Changing a two-helix minibinder against an anti-sigma factor antagonist

The target, an anti-sigma factor antagonist from Gammaproteobacteria or possibly one domain of it: MTIQSQLDTSNKQLTIHVGQRFDFRVHREFRDCYTSTDGANSTYVINLENTTYMDSSALGMLLLLREHSGGETSRLILRKVKPELMKILRISNFDQLFTIENG

The starting binder, 66 residues long: SIKEKIDSLLSQLQQINAKLQEAIRSAIANGLADDPDVKREIARLRREQKNLFKAYDKAVDEFLAQ

The two are predicted to dock like this:
């Protein structure tokens, strides 16, 4: 289990690569990826390419990132979301809070 | 104590996480993913969960700063 992140300072973009499981076990590791960033007027990409499991605790972790980012002052992108995880995100109204990119 | 506060918040988080997980599971199983009352209740639980996470992180940050 490893969360990896890449900061592109030129574009104010942080990309966080979540591992196989997105649940409470990785809470502090996920938080540590973004807490040093400025927040506002930034782009946050959460790459879920390798993520096959997500539970309800992951929703709270994403909302904290959204709060850190200033919400609508930043671009928040969930990328490469697998179909089974999409069901959880849609019923939780995350398509209204994040841009979900399948490609 | 700060440790007791962290333990209490973690317990509350575990409870809200389970409640939210079950609400989502039930809505999908019953074909109610688009029901506005169900979505409203899930959104309410999401907000409560977020607030508990925030309180938990603040308490942990205070503990680690000692």
């Amino acid at each position: 289990m490893t969360i990896q992140s890449q900061l592109d300072t030129s574009n104010k973009q942080l990309t966080i690569h979540v591992g196989q499981r997105f649940d409470f076990r990785v809470h502090r590791e996920f938080r540590d990826c973004y807490t040093s960033t400025d927040g506002a007027n930034s782009t946050y990409v959460i790459n879920l390419e390798n993520t096959t499991y997500m539970d309800s605790s992951a929703l709270g972790m994403l909302l904290l990132l959204r709060e850190h980012s200033g919400g609508e002052t930043s671009r928040l992108i969930l990328r490469k979301v697998k179909p089974e995880l999409m069901k959880i995100l849609r019923i939780s109204n995350f398509d209204q809070l994040f841009t979900i990119e399948n490609g | 104590s700060i440790k007791e506060k962290i333990d209490s918040l973690l317990s509350q988080l575990q409870q809200i996480n389970a409640k939210l997980q079950e609400a989502i599971r039930s809505a999908i199983a019953n074909g109610l993913a688009d029901d506005p009352d169900v979505k409203r209740e899930i959104a309410r639980l999401r907000r409560e969960q977020k607030n508990l996470f925030k309180a938990y992180d603040k308490a942990v940050d205070e503990f680690l700063a000692q």

The site is mostly helical. The target's Phe24, His27, Arg28 and Arg31 line one side, the stretch from Asp55 to Glu67 runs through the middle, and Ile91 to Phe94 form the other side. The binder lays two helices, joined by a loop, across this surface. Every structure here is computed and every binding outcome is inferred from those structures, with nothing measured. Each round makes one change to the best design so far, which at first is the starting binder.

Round 1. F53L changes a phenylalanine in the binder's second helix that packs against the target's Phe24, His27, Ser57, Gly60, Met61 and Leu64. Predicted affinity after F53L stands below that of the starting design. Leucine keeps only Leu64, and the binder also loses Lys50's contacts with target Leu64 and Glu67 and Asp57's salt bridge to target Arg28. A broad ring probably fills the space over Gly60 in a way leucine cannot.

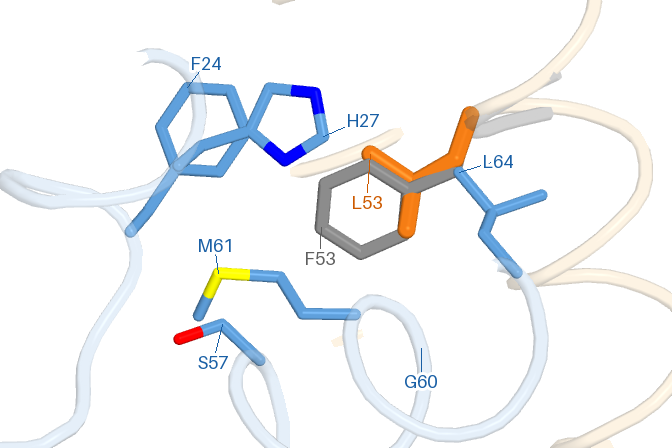
F53L beside target Phe24, His27, Ser57, Gly60, Met61 and Leu64, with the old side chain gray, the new one orange and target residues blue. Each close-up shows one of several predicted models, with close polar atoms joined by dashes; some don't hold up in repeat predictions, and the text doesn't count them.

Round 2. D61E lengthens an aspartate near the end of the second helix that forms salt bridges with the target's Arg28 and Arg31. With this change, the binder is expected to bind much less strongly. No reliable pose emerges. Since the charge is preserved, the extra methylene may put the carboxylate out of register with the arginines.

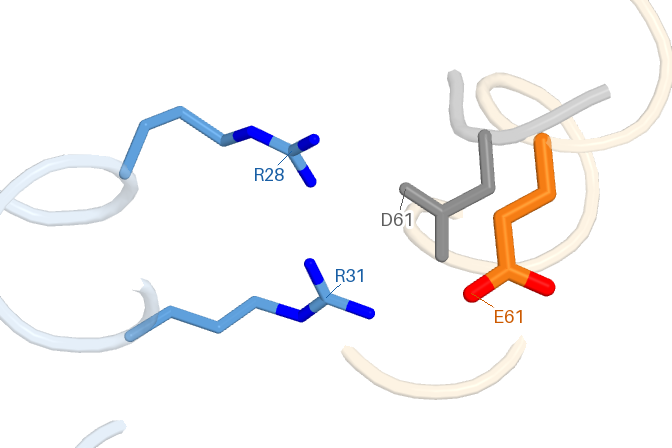
D61E laid onto the earlier design's pose, with target Arg28 and Arg31.

Round 3. I24Y replaces a first-helix isoleucine that rests on the target's Ile91. In the prediction, I24Y leaves the binder holding the target far less tightly. The complex has no dependable arrangement to inspect, but a long ring with a hydroxyl is plausibly too much for a spot suited to a compact aliphatic group.

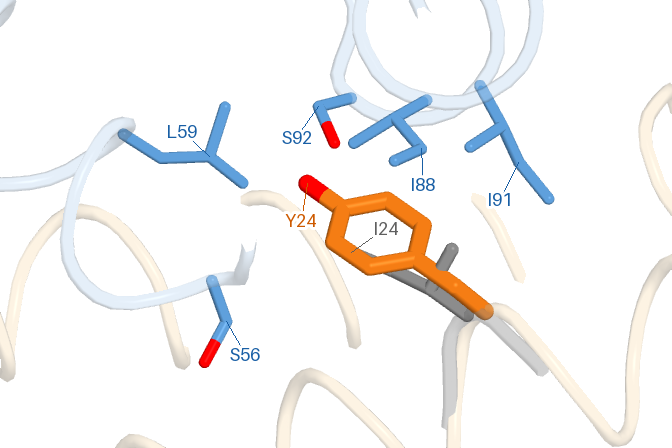
I24Y laid onto the earlier design's pose, near target Ser56, Leu59, Ile88, Ile91 and Ser92.

Round 4. Q21K changes a first-helix glutamine that lies against the target's Asp55 and hydrogen bonds to the backbone of Ser56. The substitution sharply reduces predicted affinity, and the binder's placement becomes uncertain. Lysine might seem a natural partner for Asp55, but it probably cannot reproduce the amide's hydrogen bond, since it can only donate and reaches farther.

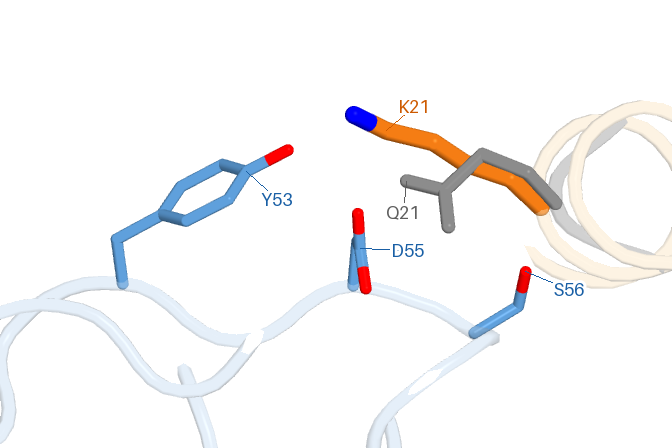
Q21K laid onto the earlier design's pose, with target Tyr53, Asp55 and Ser56.

Round 5. Q49F replaces a second-helix glutamine that hydrogen bonds to the target's backbone at Ser56 and Gly60. Computed affinity after Q49F stands far below that of the best design so far. There is no convincing pose. Phenylalanine can make neither bond, and would likely crowd the target's main chain while leaving its polar groups unsatisfied.

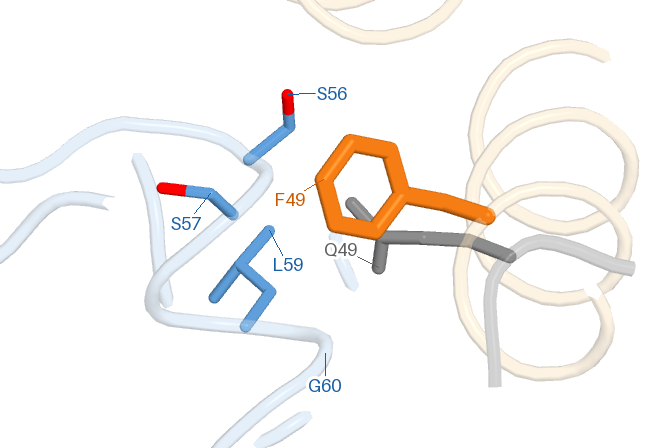
Q49F with target Ser56, Ser57, Leu59 and Gly60.

Round 6. F53V returns to the binder's phenylalanine between the target's Phe24 and Leu64. Changed this way, the binder is predicted to bind much more weakly, and it finds no well-defined position. Valine is smaller than leucine and less comfortable in a helix, so the steeper loss fits the idea that this space needs filling.

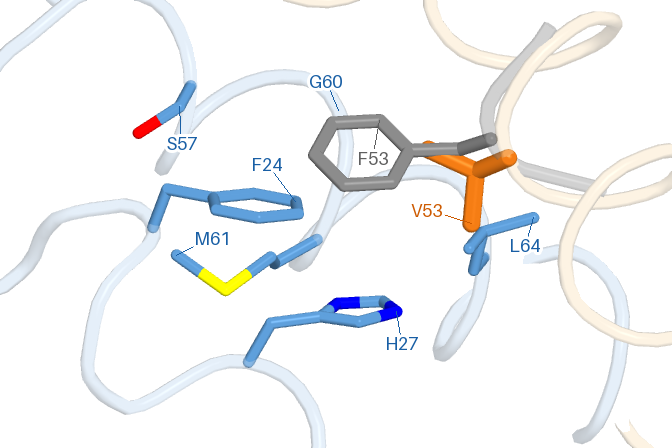
F53V laid onto the earlier design's pose, among target Phe24, His27, Ser57, Gly60, Met61 and Leu64.

Round 7. D57S changes a second-helix aspartate that hydrogen bonds to the target's His27, packs against His27 and Arg31, and forms salt bridges with Arg28 and Arg31. The modelled result is far looser binding, with no trustworthy pose. Serine is short and neutral, so it presumably leaves this basic patch short of a countercharge.

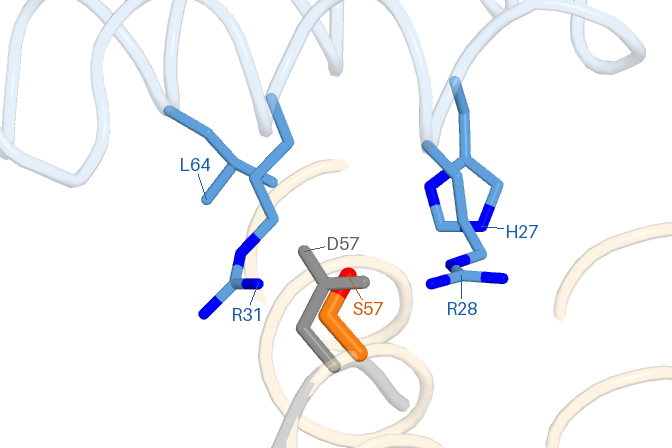
D57S with target His27, Arg28, Arg31 and Leu64.

Round 8. K54R replaces a second-helix lysine that lies along the target's Leu64 and Glu67 and forms a salt bridge with the latter. The substitution is about neutral for predicted affinity and is not kept. Arginine retains the salt bridge but drops the packing, which suggests that either positive side chain serves here.

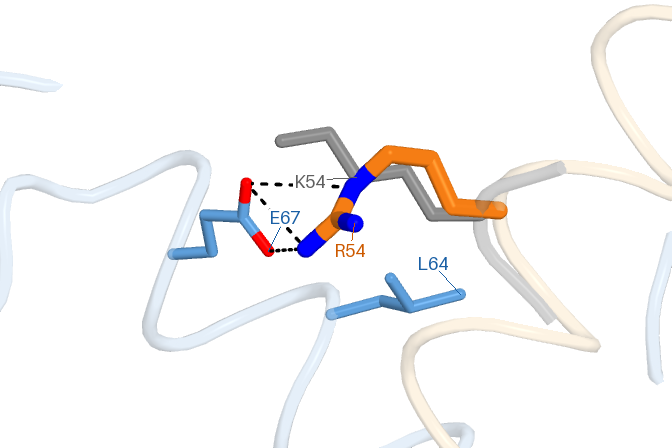
K54R with target Leu64 and Glu67.

Round 9. F53E puts an acid in place of the binder ring that covers the target's Gly60, Met61 and their neighbours. Predicted affinity after F53E falls far below that of the best design so far, and the docking is unresolved. Glutamate probably adds the cost of burying a charge to the loss of the ring's packing.

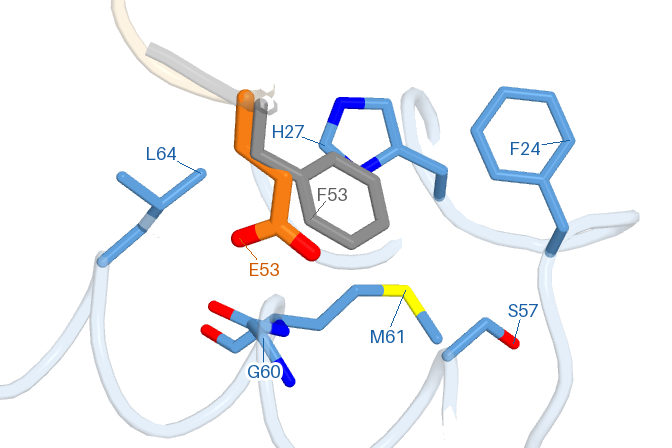
F53E laid onto the earlier design's pose, among target Phe24, His27, Ser57, Gly60, Met61 and Leu64.

Round 10. L20I swaps a first-helix leucine, packed against the target's Ser56, for its isomer. With isoleucine here, the binder is expected to bind much less strongly. No reliable complex forms in the model, and the old contact hardly explains so large an effect. Branching nearer the backbone may disturb the binder's own packing.

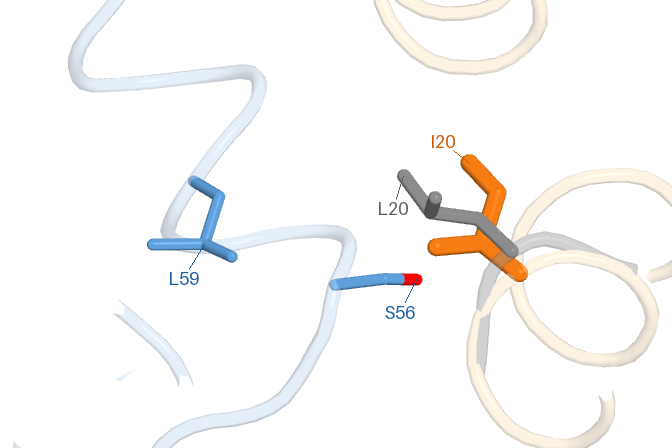
L20I with target Ser56 and Leu59.

Round 11. Q21T shortens the binder glutamine that touches the target's Asp55 and bonds to the Ser56 backbone. The prediction is that Q21T leaves the binder holding less tightly. Threonine still hydrogen bonds to Ser56, and binder Ile28 picks up target Lys87, but the backbone bond and Asp55 packing are gone. Taken with the lysine result, this points to a need for glutamine's particular reach and amide.

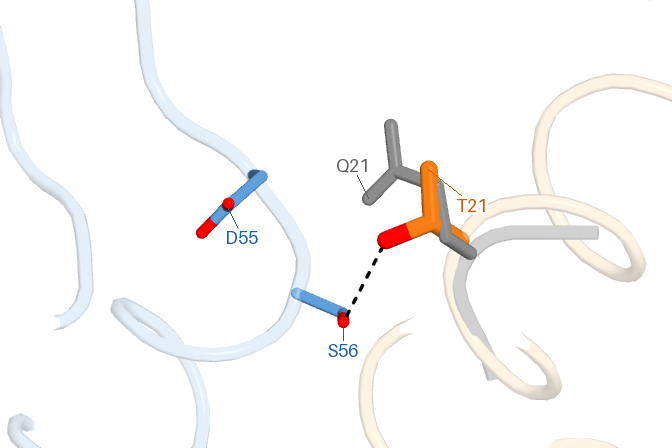
Q21T with target Asp55 and Ser56.

Round 12. D61G removes the binder side chain that pairs with the target's Arg28 and Arg31. The substitution greatly reduces computed affinity, leaving no credible pose. Glycine gives up the charge and may fray the helix. Since glutamate also fared badly, both charge and length seem to matter.

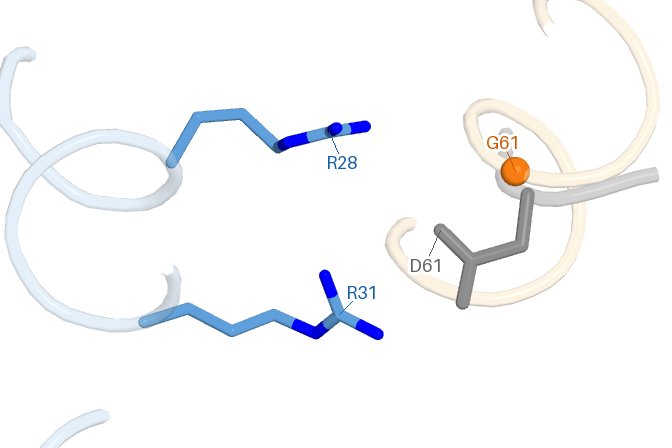
D61G with target Arg28 and Arg31.

Round 13. I42M changes a second-helix isoleucine that packs on the target's Ile91 and Ser92. Predicted affinity after I42M stands roughly level with that of the best design so far, so isoleucine stays. Methionine only grazes those residues. Binder Asn17 gains a hydrogen bond to target Ser57, while binder Lys39 and Lys50 lose their contacts with target Asn93 and Leu63, respectively. Close packing at this position appears to be dispensable.

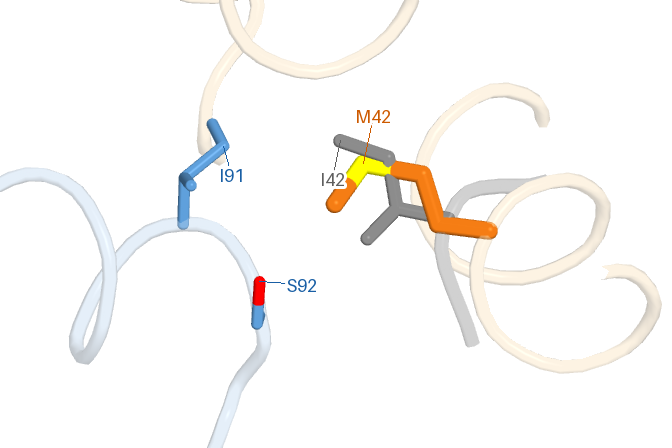
I42M with target Ile91 and Ser92.

Round 14. N17T replaces a first-helix asparagine that packs on the target's Ser57 and makes a hydrogen bond involving backbone with Ser56. With this change, the binder is predicted to bind more strongly, and it becomes the best design so far. Threonine keeps both interactions. Binder Leu13 now reaches target Phe24, while binder Val60 leaves target Arg28. The compact side chain may let the helix settle closer, though the contacts do not establish that.

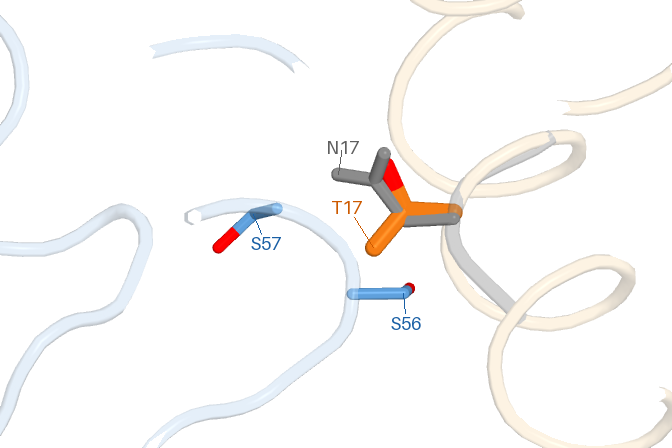
N17T with target Ser56 and Ser57.

Round 15. R46L, made on the Thr17 design, replaces a second-helix arginine that packs on the target's Leu63 and Phe94 and hydrogen bonds to the Ser92 backbone. In the prediction, R46L leaves the binder holding the target much more tightly, and it too is carried forward. Leucine packs on target Leu59 and Leu63, while binder Lys54 and Val60 make contact with target Leu64 and Arg28, respectively. This patch is largely hydrophobic, so the arginine's hydrogen bond probably never repaid the cost of partly burying its charge.

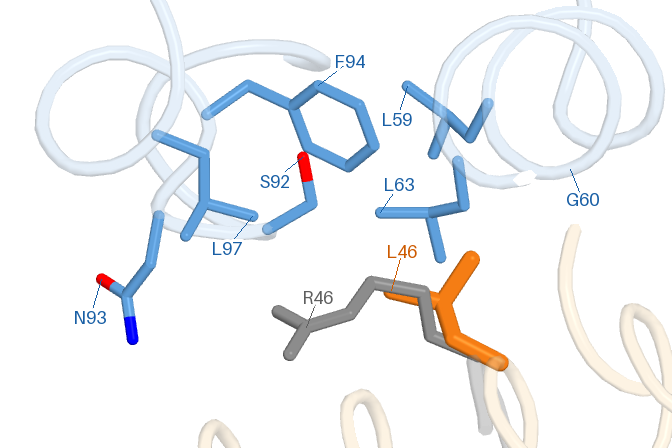
R46L with target Leu59, Gly60, Leu63, Ser92, Asn93, Phe94 and Leu97.

Round 16. Q14M changes a first-helix glutamine that has no consistent contact with the target. The substitution is essentially neutral for predicted affinity and is set aside. Methionine reaches target Phe24, while binder Lys50 loses its packing on target Leu64. Other binder residues already cover Phe24, so further contact may add little.

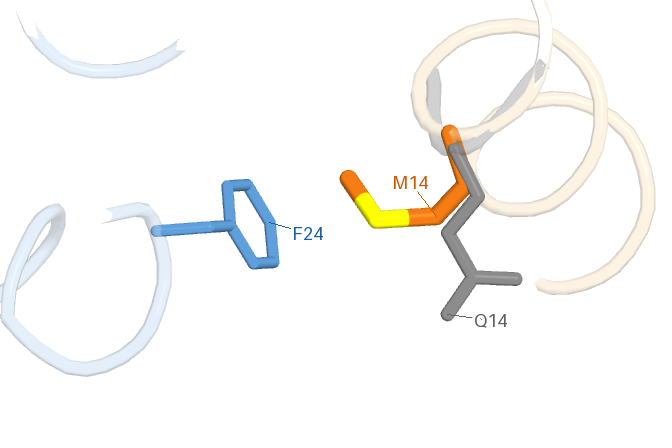
Q14M with target Phe24.

Round 17. A33I enlarges an alanine in the binder's loop that touches the target's Ile91. Computed affinity after A33I stands about level with that of the best design so far, and alanine is retained. Isoleucine packs on target Lys87, Arg90 and Ile91, and binder Asp34 gains a salt bridge to Arg90. These additions lie at the rim, where exposure to water probably limits their value.

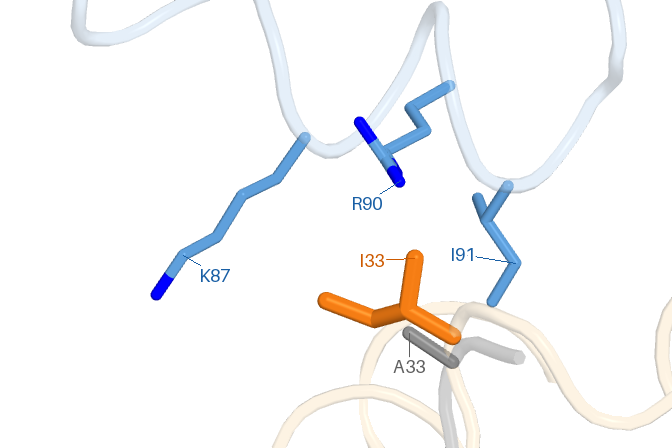
A33I with target Lys87, Arg90 and Ile91.

Round 18. D57E lengthens the binder aspartate that engages the target's His27, Arg28 and Arg31. The changed binder is expected to bind about as strongly as before, and is not adopted. Glutamate keeps His27 and Arg31 but loses the Arg28 salt bridge. Binder Leu46 gains target Ser92, while binder Lys50 and Val60 lose their packing on target Leu64 and Arg28, respectively. Set against the earlier serine result, this suggests that position 57 needs an acid but tolerates either length.

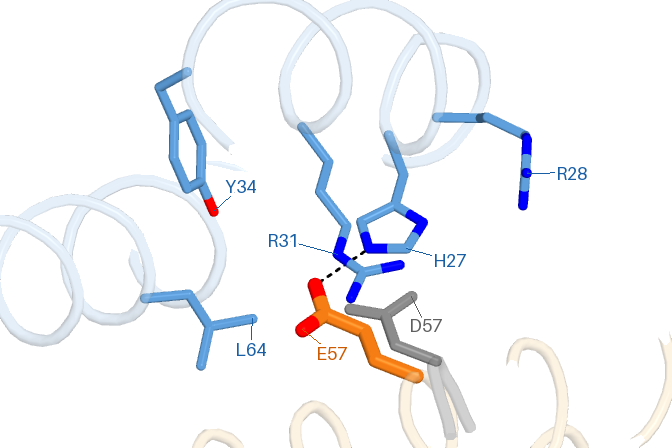
D57E with target His27, Arg28, Arg31, Tyr34 and Leu64.

Round 19. I28E replaces an isoleucine late in the first helix that now rests on the target's Lys87. In the model, I28E leaves the binder holding about as tightly, so it is not kept. Glutamate forms a salt bridge with Lys87 and packs on it and on target Ile91. Binder Lys39 gains a hydrogen bond to the target's Arg90 backbone and packs on Asn93, while binder Ile42 loses Ile91. An exposed ion pair likely does little more than repay its desolvation.

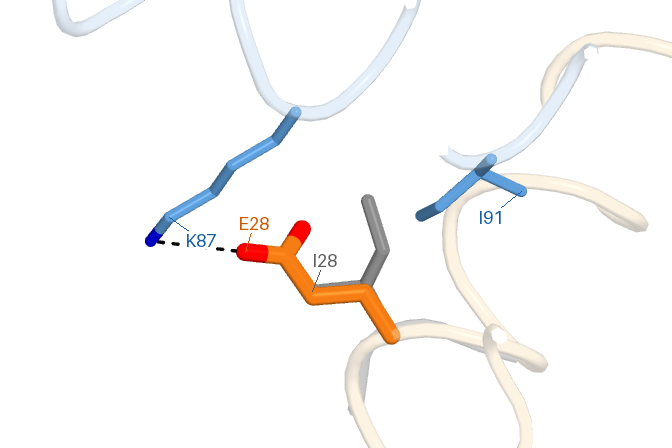
I28E with target Lys87 and Ile91.

The best design overall is N17T/R46L, which has a confidently modelled interface and is predicted to bind far better than the starting binder: SIKEKIDSLLSQLQQITAKLQEAIRSAIANGLADDPDVKREIARLLREQKNLFKAYDKAVDEFLAQ

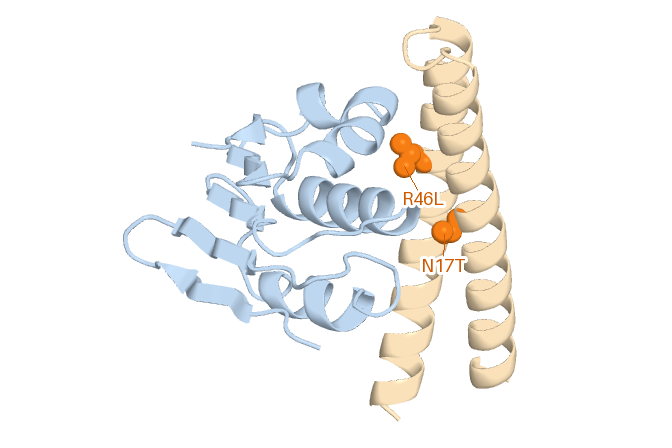
The final complex, with the target pale blue, the binder pale orange and the side chains changed by N17T/R46L as orange spheres.

The predictions favor a hydrophobic centre with precisely placed polar groups beside it. On the binder, that means phenylalanine at 53 over the target's Gly60 and Met61, leucine rather than arginine at 46 against the target's Leu59 and Leu63, and Leu20 and Ile24 on the first helix. Around the target's Ser56, they favor threonine at binder position 17 and glutamines at 21 and 49 that bond to the target's backbone. The target's His27, Arg28 and Arg31 call for an acid at binder position 57 and specifically aspartate at 61, while its Glu67 accepts lysine or arginine at 54.

The predictions argue against smaller or charged side chains at binder position 53, aromatic rings at 24 or 49, isoleucine at 20, lysine or threonine at 21, and the loss of either acid. Binder positions 14, 28, 33 and 42 tolerate the changes tried, but new contacts made there bring no clear predicted gain.